The target is a DUF3077 domain-containing protein from Pseudomonas. Its binding site is largely helical, with a band of leucine, isoleucine, valine and alanine side chains bordered by charged residues, the N-terminal segment and a loop.

Target sequence: MIDITETNVLPFGHFGSDKQPIFSVNSGVALEDALTQLSHLLTCAHASASEMGDTRVVDPGLLGATVHCIEGAKALVDALLIRG

The starting design is a 72-residue minibinder with two helices: MSSEEKKKILQIIANLIPNLIDIAKAIEESFEEAEEEDEEFEDFEEFVISIIKVIIKIIISIVTKLVNMLLA

Predicted starting complex, target first:
Amino acid sequence: MIDITETNVLPFGHFGSDKQPIFSVNSGVALEDALTQLSHLLTCAHASASEMGDTRVVDPGLLGATVHCIEGAKALVDALLIRG
Amino acid sequence: MSSEEKKKILQIIANLIPNLIDIAKAIEESFEEAEEEDEEFEDFEEFVISIIKVIIKIIISIVTKLVNMLLA
Repeated sequence: MIDITETNVLPFGHFGSDKQPIFSVNSGVALEDALTQLSHLLTCAHASASEMGDTRVVDPGLLGATVHCIEGAKALVDALLIRG
Repeated sequence: MSSEEKKKILQIIANLIPNLIDIAKAIEESFEEAEEEDEEFEDFEEFVISIIKVIIKIIISIVTKLVNMLLA
């Protein structure tokens, strides 16, 4: 628990009242690789959020992409913090 | 950077991301409630959306800086 070197498995992608996640973070992803992907997801979320600002009408797809990228980012961090 | 410092930074990130998720979900719910019957979401909605988009981008930028500290 003190040493953070790799992910644990963590399901994510919950939808509404359903308890069934659709995605998961794989166990055993090295810390550096997980952080690299976390950075990529945050970059994607920033880009999609920024693109929403370029139109008067909010595109549901861009908003959904922003939400999903942030959810993926949360899952990666949580997967790193789960006791190993 | 020490393992303890890395863990503290990861915990700060873990504490910030739920706020991002709450904000993003609130935006999503607001658009579903407002419906898209009219393309006319007037000045108030545009104002609220603008503020929320800025807040999301700021928090993402902060979290990204923290992640980059861990990668350095």

Helix 1 of the binder lays I13, I17, L20 and I21 along the target stretch from I70 to V77, and binder K25 forms a salt bridge with target E71. Helix 2 sets I60, V63, V67, L70 and L71 against the target stretch from L35 to H46, and binder E46 pairs with target R56. All structures and effects described here are computed predictions, and none has been confirmed by experiment. Each variant carries one binder mutation and is compared with the current lead, the best design up to that point.

## Variant 1: P18→D

P18→D, in helix 1, is expected to help greatly. The proline only grazes target K74, whereas the aspartate rests against it and forms a salt bridge. Elsewhere, binder S3 and K6 gain polar contacts with the target's N-terminal segment, while binder I17 loses target V77 and binder K53 loses target M52.

The charge pair may contribute, but proline also lacks the backbone NH that a helix uses for hydrogen bonding, so its removal may let helix 1 sit better. This variant becomes the current lead.

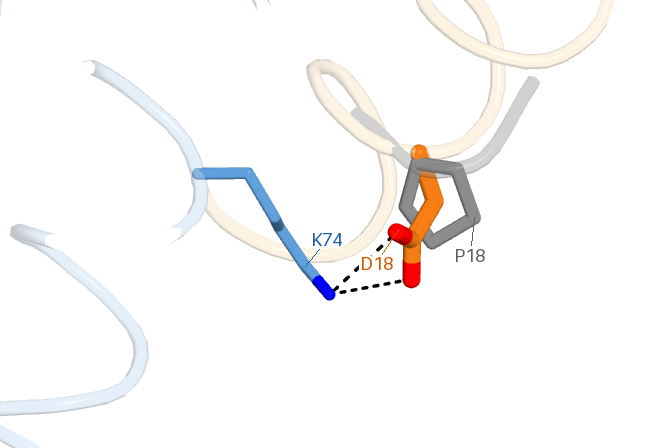
P18→D beside target K74, with the old side chain in gray, the new one in orange and the target residue in blue. Only one of the repeated predictions is pictured each time, with dashes for its possible hydrogen bonds; the text goes by what most predictions agree on, which may be fewer bonds.

## Variant 2: I17→Y

I17→Y is expected to hurt severely. In the current lead, this helix 1 isoleucine fits among target L38, A73 and K74. With tyrosine, the binder cannot be placed reliably, so there are no new contacts to interpret. A long ring with a polar tip is plausibly too much for a close, mostly nonpolar space. I17 stays.

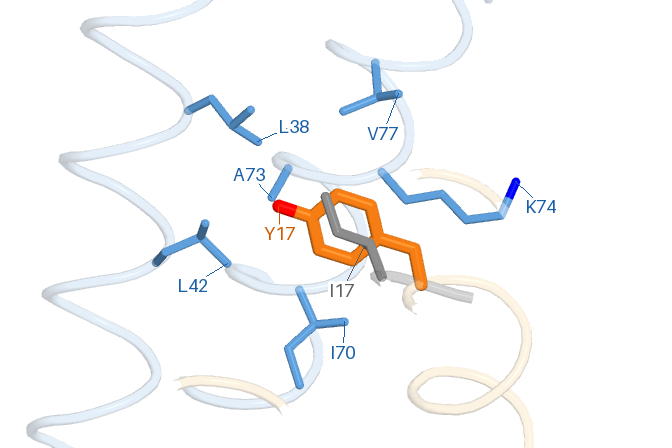
I17→Y among target L38, L42, I70, A73, K74 and V77.

## Variant 3: V63→I

In helix 2, V63→I is expected to make little difference. Both side chains touch target L42, and the extra carbon finds no new partner. Binder I17 loses its contact with target L38, and binder I49 its contact with target V58, at no evident cost. The current lead keeps valine.

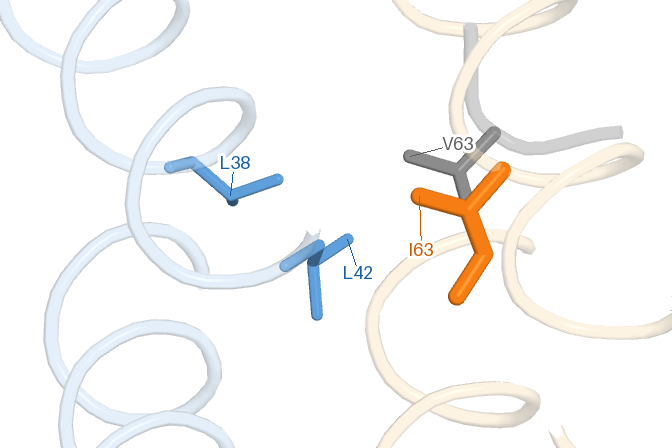
V63→I with target L38 and L42.

## Variant 4: L10→W

The mutation L10→W is expected to hurt badly. This helix 1 leucine lies where target I4 meets V77, L80 and L81, and the tryptophan variant yields no dependable model of the complex. The rigid double ring may exceed the room available in this hydrophobic cluster. The mutation is dropped.

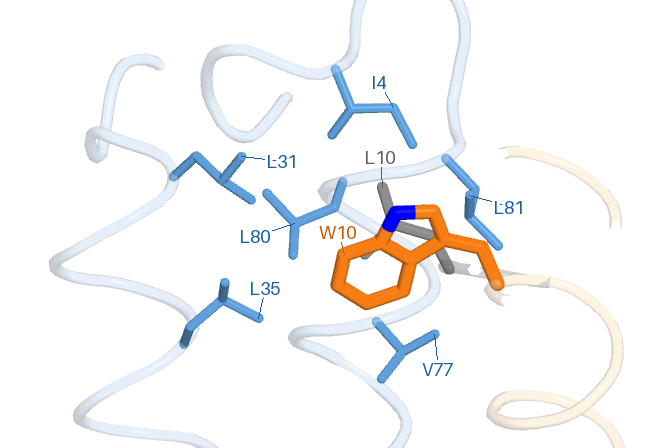
L10→W among target I4, L31, L35, V77, L80 and L81.

## Variant 5: Q11→E

Little change is expected from Q11→E in helix 1. Glutamine and glutamate have nearly the same shape, and both lean on target L81, which offers nothing to a negative charge. A new contact between binder F31 and target L63 brings no clear benefit, and Q11 is retained.

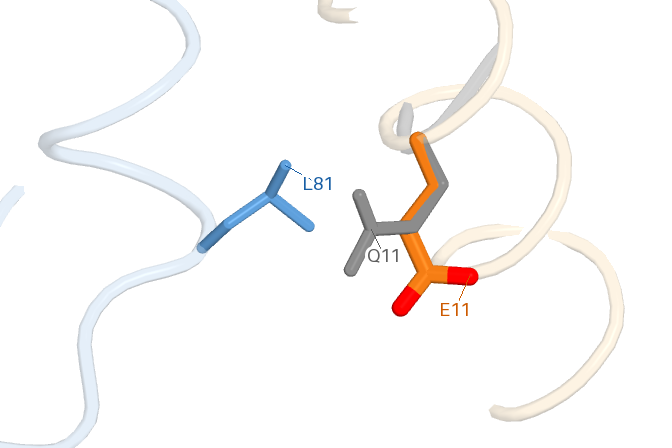
Q11→E next to target L81.

## Variant 6: D18→F

D18→F is expected neither to help nor to hurt. Phenylalanine gives up the salt bridge with target K74 but still lies against that lysine, and binder I21 picks up target E71.

The salt bridge therefore seems dispensable. Aspartate and phenylalanine both contact K74 and both restore an ordinary helical backbone, so either shared feature could explain their advantage over proline. The current lead keeps D18.

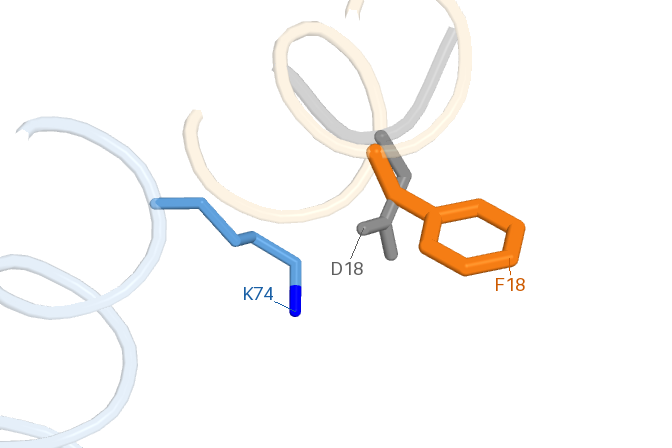
D18→F beside target K74.

## Variant 7: E28→V

Farther along helix 1, E28→V is expected to be neutral. Valine meets target L63 just as glutamate does. A nonpolar residue might seem the better neighbor for leucine, but the methylene groups of glutamate may already provide what this contact needs. E28 remains.

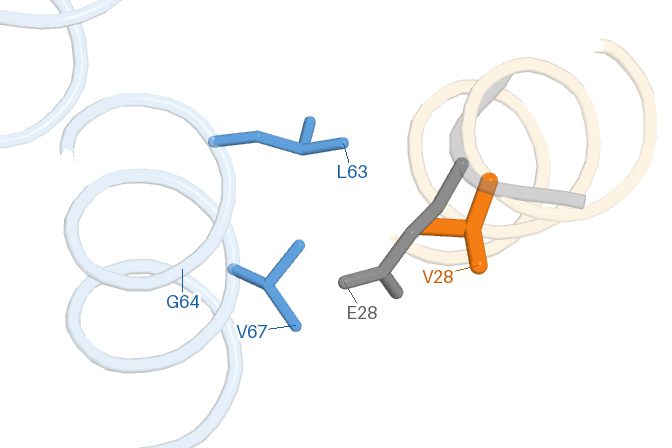
E28→V near target L63, G64 and V67.

## Variant 8: L20→W

L20→W, also in helix 1, is expected to hurt. Tryptophan keeps the leucine's contact with target I70 and adds no partner of its own. Binder I21 gains target E71, but binder I17 parts from target L38 and binder E46 loses its packing against target R56. These scattered changes suggest that the large ring shifts how the binder sits. Leucine is kept.

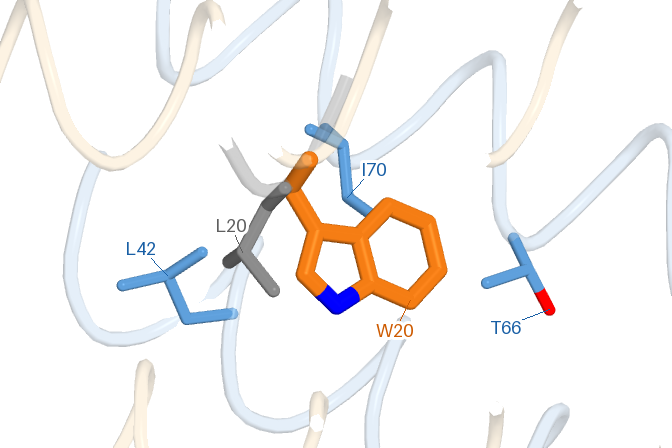
L20→W with target L42, T66 and I70.

## Variant 9: L10→F

No appreciable effect is expected from L10→F. The ring keeps target I4, L80 and L81, loses V77 and reaches across to L31 and L35. Nearby, binder K6 and K7 no longer pack against target I4 and binder I13 leaves target V77, while other contacts form farther away.

The gains and losses appear to cancel. Since this position accepts an aromatic ring, the trouble with tryptophan is probably its size or shape. L10 stays in the current lead.

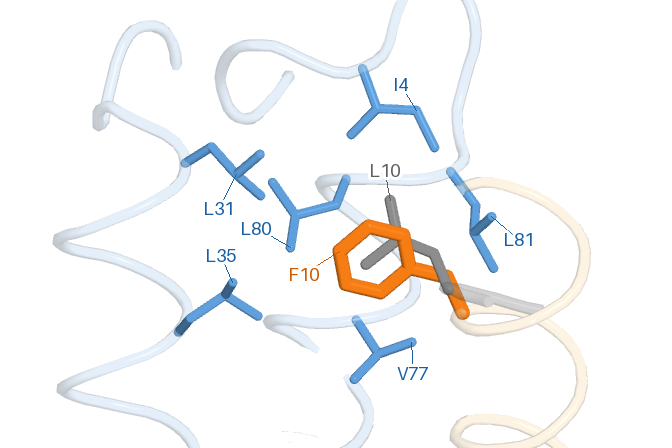
L10→F among target I4, L31, L35, V77, L80 and L81.

## Variant 10: Q11→L

Q11→L is expected to leave binding much as it is. Leucine takes over the glutamine's contact with target L81 and makes no other. Amide, acidic and nonpolar side chains all fare alike here, which suggests a peripheral position. The mutation is not carried forward.

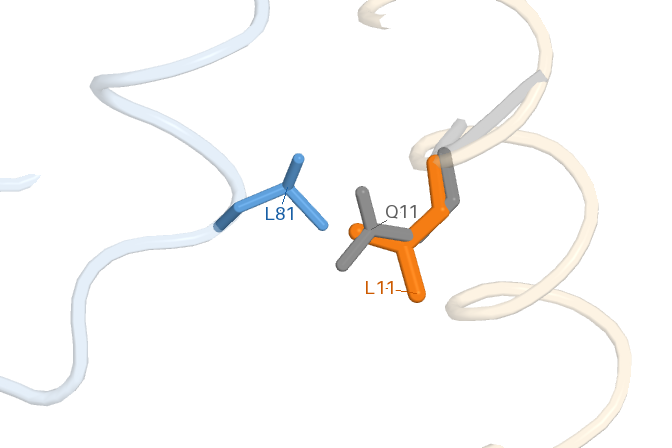
Q11→L next to target L81.

## Variant 11: L71→R

At the end of helix 2, L71→R is expected to help a great deal. Leucine touches target E32 and L35, placing a nonpolar group beside an acid. Arginine lets go of L35 but stays against E32 and forms a salt bridge with it. Its long chain and positive tip plausibly suit this charged edge of the hydrophobic band.

Packing also shifts elsewhere and may share in the gain. For example, binder I49 trades target V58 for A49, and binder V63 leaves target L42. This variant, carrying D18 and R71, becomes the current lead.

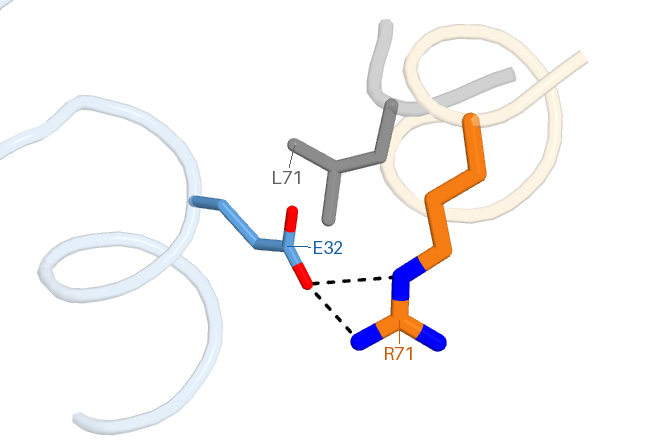
L71→R beside target E32, with the old binder laid onto the new pose.

## Variant 12: F31→Y

F31→Y is expected to have little effect. Either ring, late in helix 1, rests on V58 in the target's loop. The added hydroxyl seems to be accommodated, but it makes no hydrogen bond to the target. The current lead retains phenylalanine.

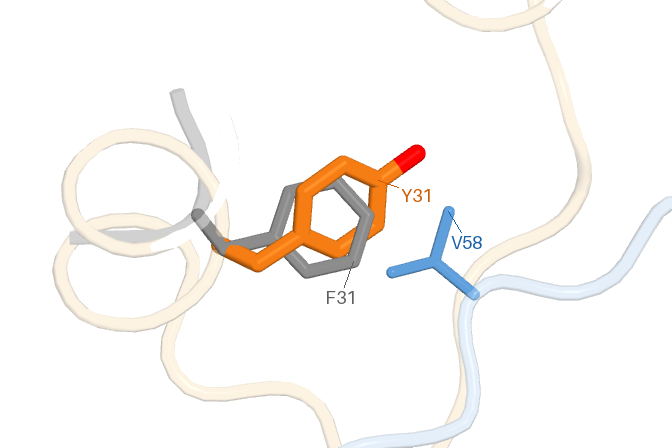
F31→Y against target V58.

## Variant 13: E46→F

Neither help nor harm is expected from E46→F in helix 2. The glutamate's salt bridge with target R56 gives way to a ring lying against target R56, V57 and V58. Broader contact with the loop may compensate for the lost charge pair without surpassing it. E46 is kept.

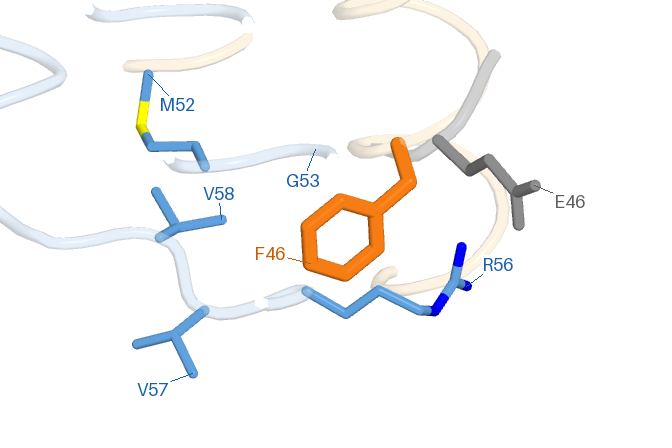
E46→F with target M52, G53, R56, V57 and V58.

## Variant 14: S3→P

S3→P is expected to be about neutral. Proline preserves the serine's contacts with target M1 and D3 but loses the hydrogen bond to D3, while binder E4 and K7 come to touch target M1. Proline is generally tolerated in the first turn of a helix, which may explain the contrast with position 18. Serine stays.

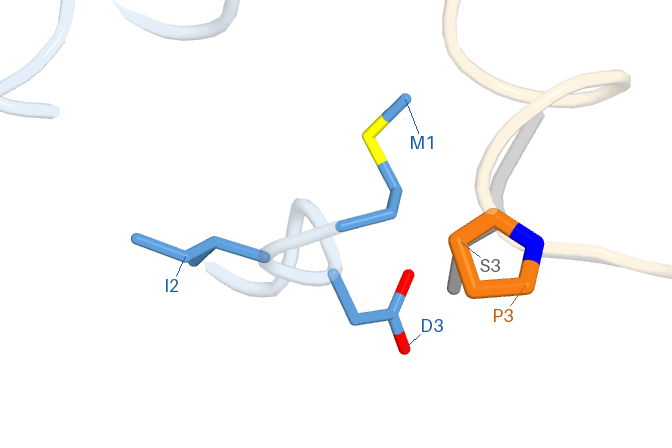
S3→P near target M1, I2 and D3.

## Variant 15: K7→R

The helix 1 mutation K7→R is expected to change little. Arginine keeps the lysine's contact with target I4 and donates a hydrogen bond to the backbone of target L81, but it also approaches the positive charge of target R83. Elsewhere, the backbone of binder F41 gains a hydrogen bond to target R56. Repulsion may offset the new bonds, and K7 remains.

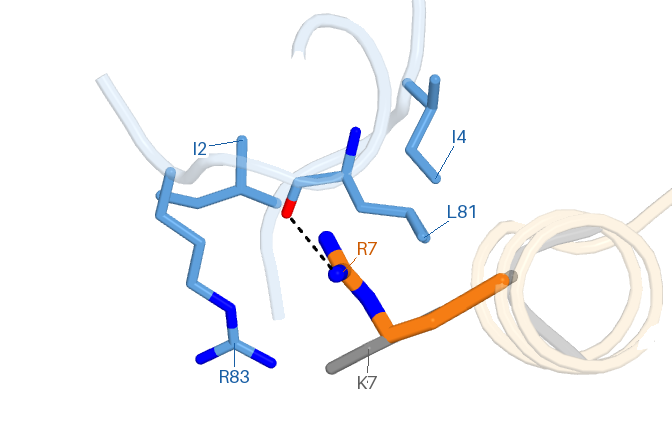
K7→R with target I2, I4, L81 and R83.

## Variant 16: A14→S

A14→S is expected to bring no real gain or loss. Serine maintains the alanine's contact with target V77 and adds hydrogen bonds from helix 1 to target K74 and D78. Polar groups must shed water to bond with one another, and that cost may absorb the benefit. The current lead keeps alanine.

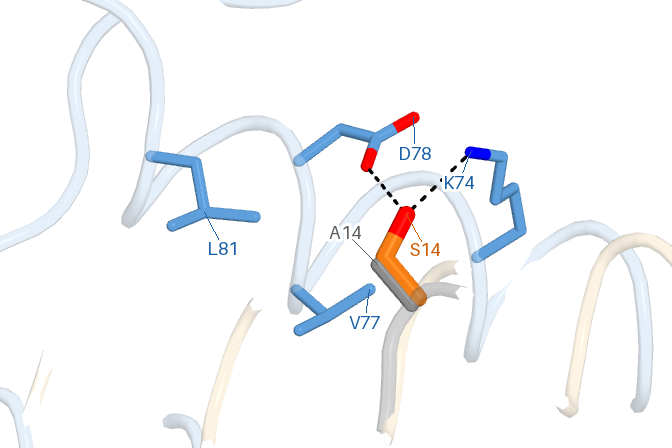
A14→S among target K74, V77, D78 and L81.

## Variant 17: K57→Q

With K57→Q, in the middle of helix 2, binding is expected to hold steady. Both residues lie against target H46, and glutamine also forms a hydrogen bond with it. Neither the positive charge nor the new bond appears decisive, so K57 is retained.

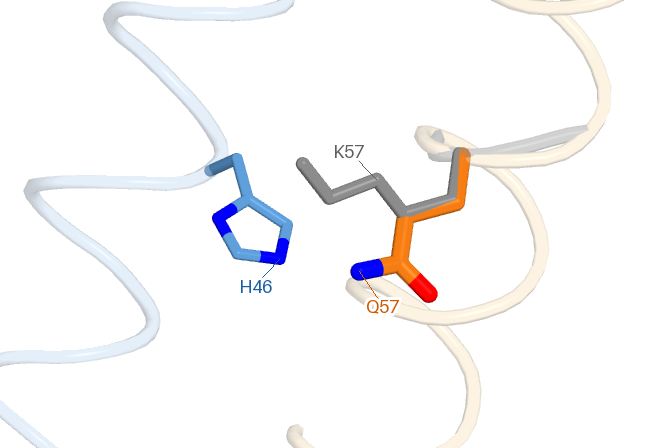
K57→Q beside target H46.

## Variant 18: I49→L

I49→L is expected to matter little. Moving the branch of this helix 2 side chain preserves the contact with target A49 and adds target M52, while binder K7 gains target M1. The two isomers seem to cover this nonpolar patch about equally well. I49 stays.

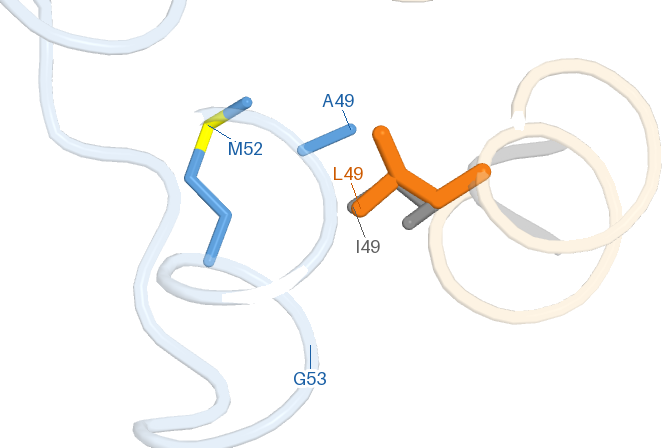
I49→L with target A49, M52 and G53.

## Variant 19: V63→T

No clear change is expected from V63→T. In the current lead, the valine touches target L35, and the similarly shaped threonine does the same. Together with the earlier isoleucine result, this suggests that the position tolerates modest changes in size or polarity among β-branched residues. Valine is kept.

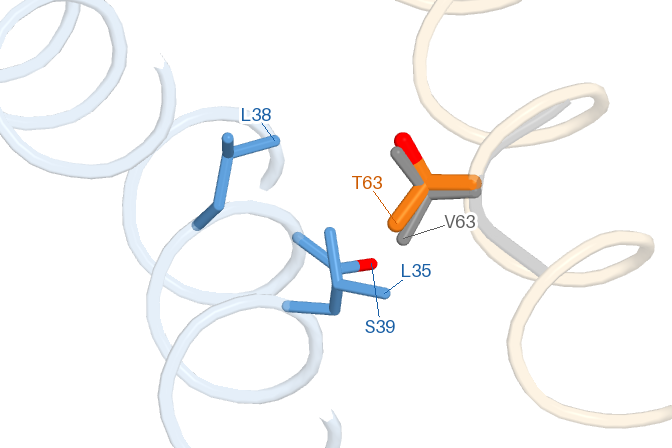
V63→T near target L35, L38 and S39.

## The final design

The best design overall is variant 11, which combines P18→D and L71→R and is predicted to bind far better than the starting design.

Final sequence: MSSEEKKKILQIIANLIDNLIDIAKAIEESFEEAEEEDEEFEDFEEFVISIIKVIIKIIISIVTKLVNMLRA

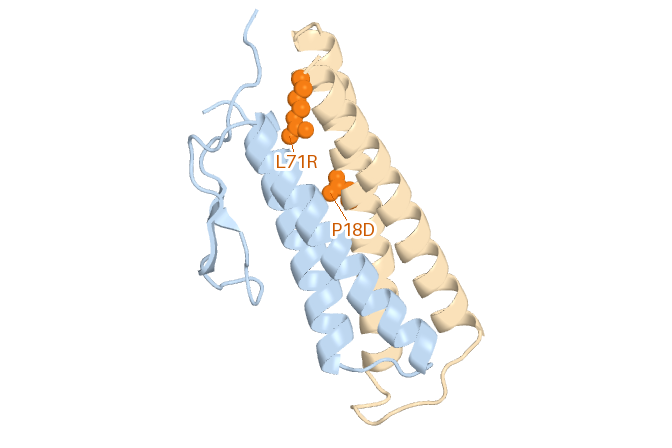
The whole final complex, with the target in pale blue, the binder in pale orange and the side chains changed by P18→D and L71→R as orange spheres.

## What this target wants from a binder

The predictions favor two helices that present medium-sized aliphatic side chains to the target's hydrophobic band. On helix 1, binder L10 fits the cluster around target I4 and L80, binder I17 lies by target L38 and A73, and binder L20 covers target I70. These positions are sensitive to bulk. Tryptophan at 10 or 20 and tyrosine at 17 are disfavored, although phenylalanine is accepted at 10. On helix 2, binder I56, I59 and I60 gather around target L42, and binder V63, L66 and V67 around target L35. Of these, only position 63 is tested by mutation.

The largest predicted gains come beside this core. Binder position 18 favors a residue other than proline that can lie against target K74, with aspartate and phenylalanine serving about equally. Position 71 favors arginine over leucine, probably because it can pair with target E32.

Binder positions 3, 7, 11, 14, 28, 31, 46, 49, 57 and 63 accept the alternatives tried, and an extra hydrogen bond or nonpolar contact there brings no clear advantage. Overall, the predictions favor an uncrowded hydrophobic core, no proline in the middle of helix 1, and a positive side chain facing target E32.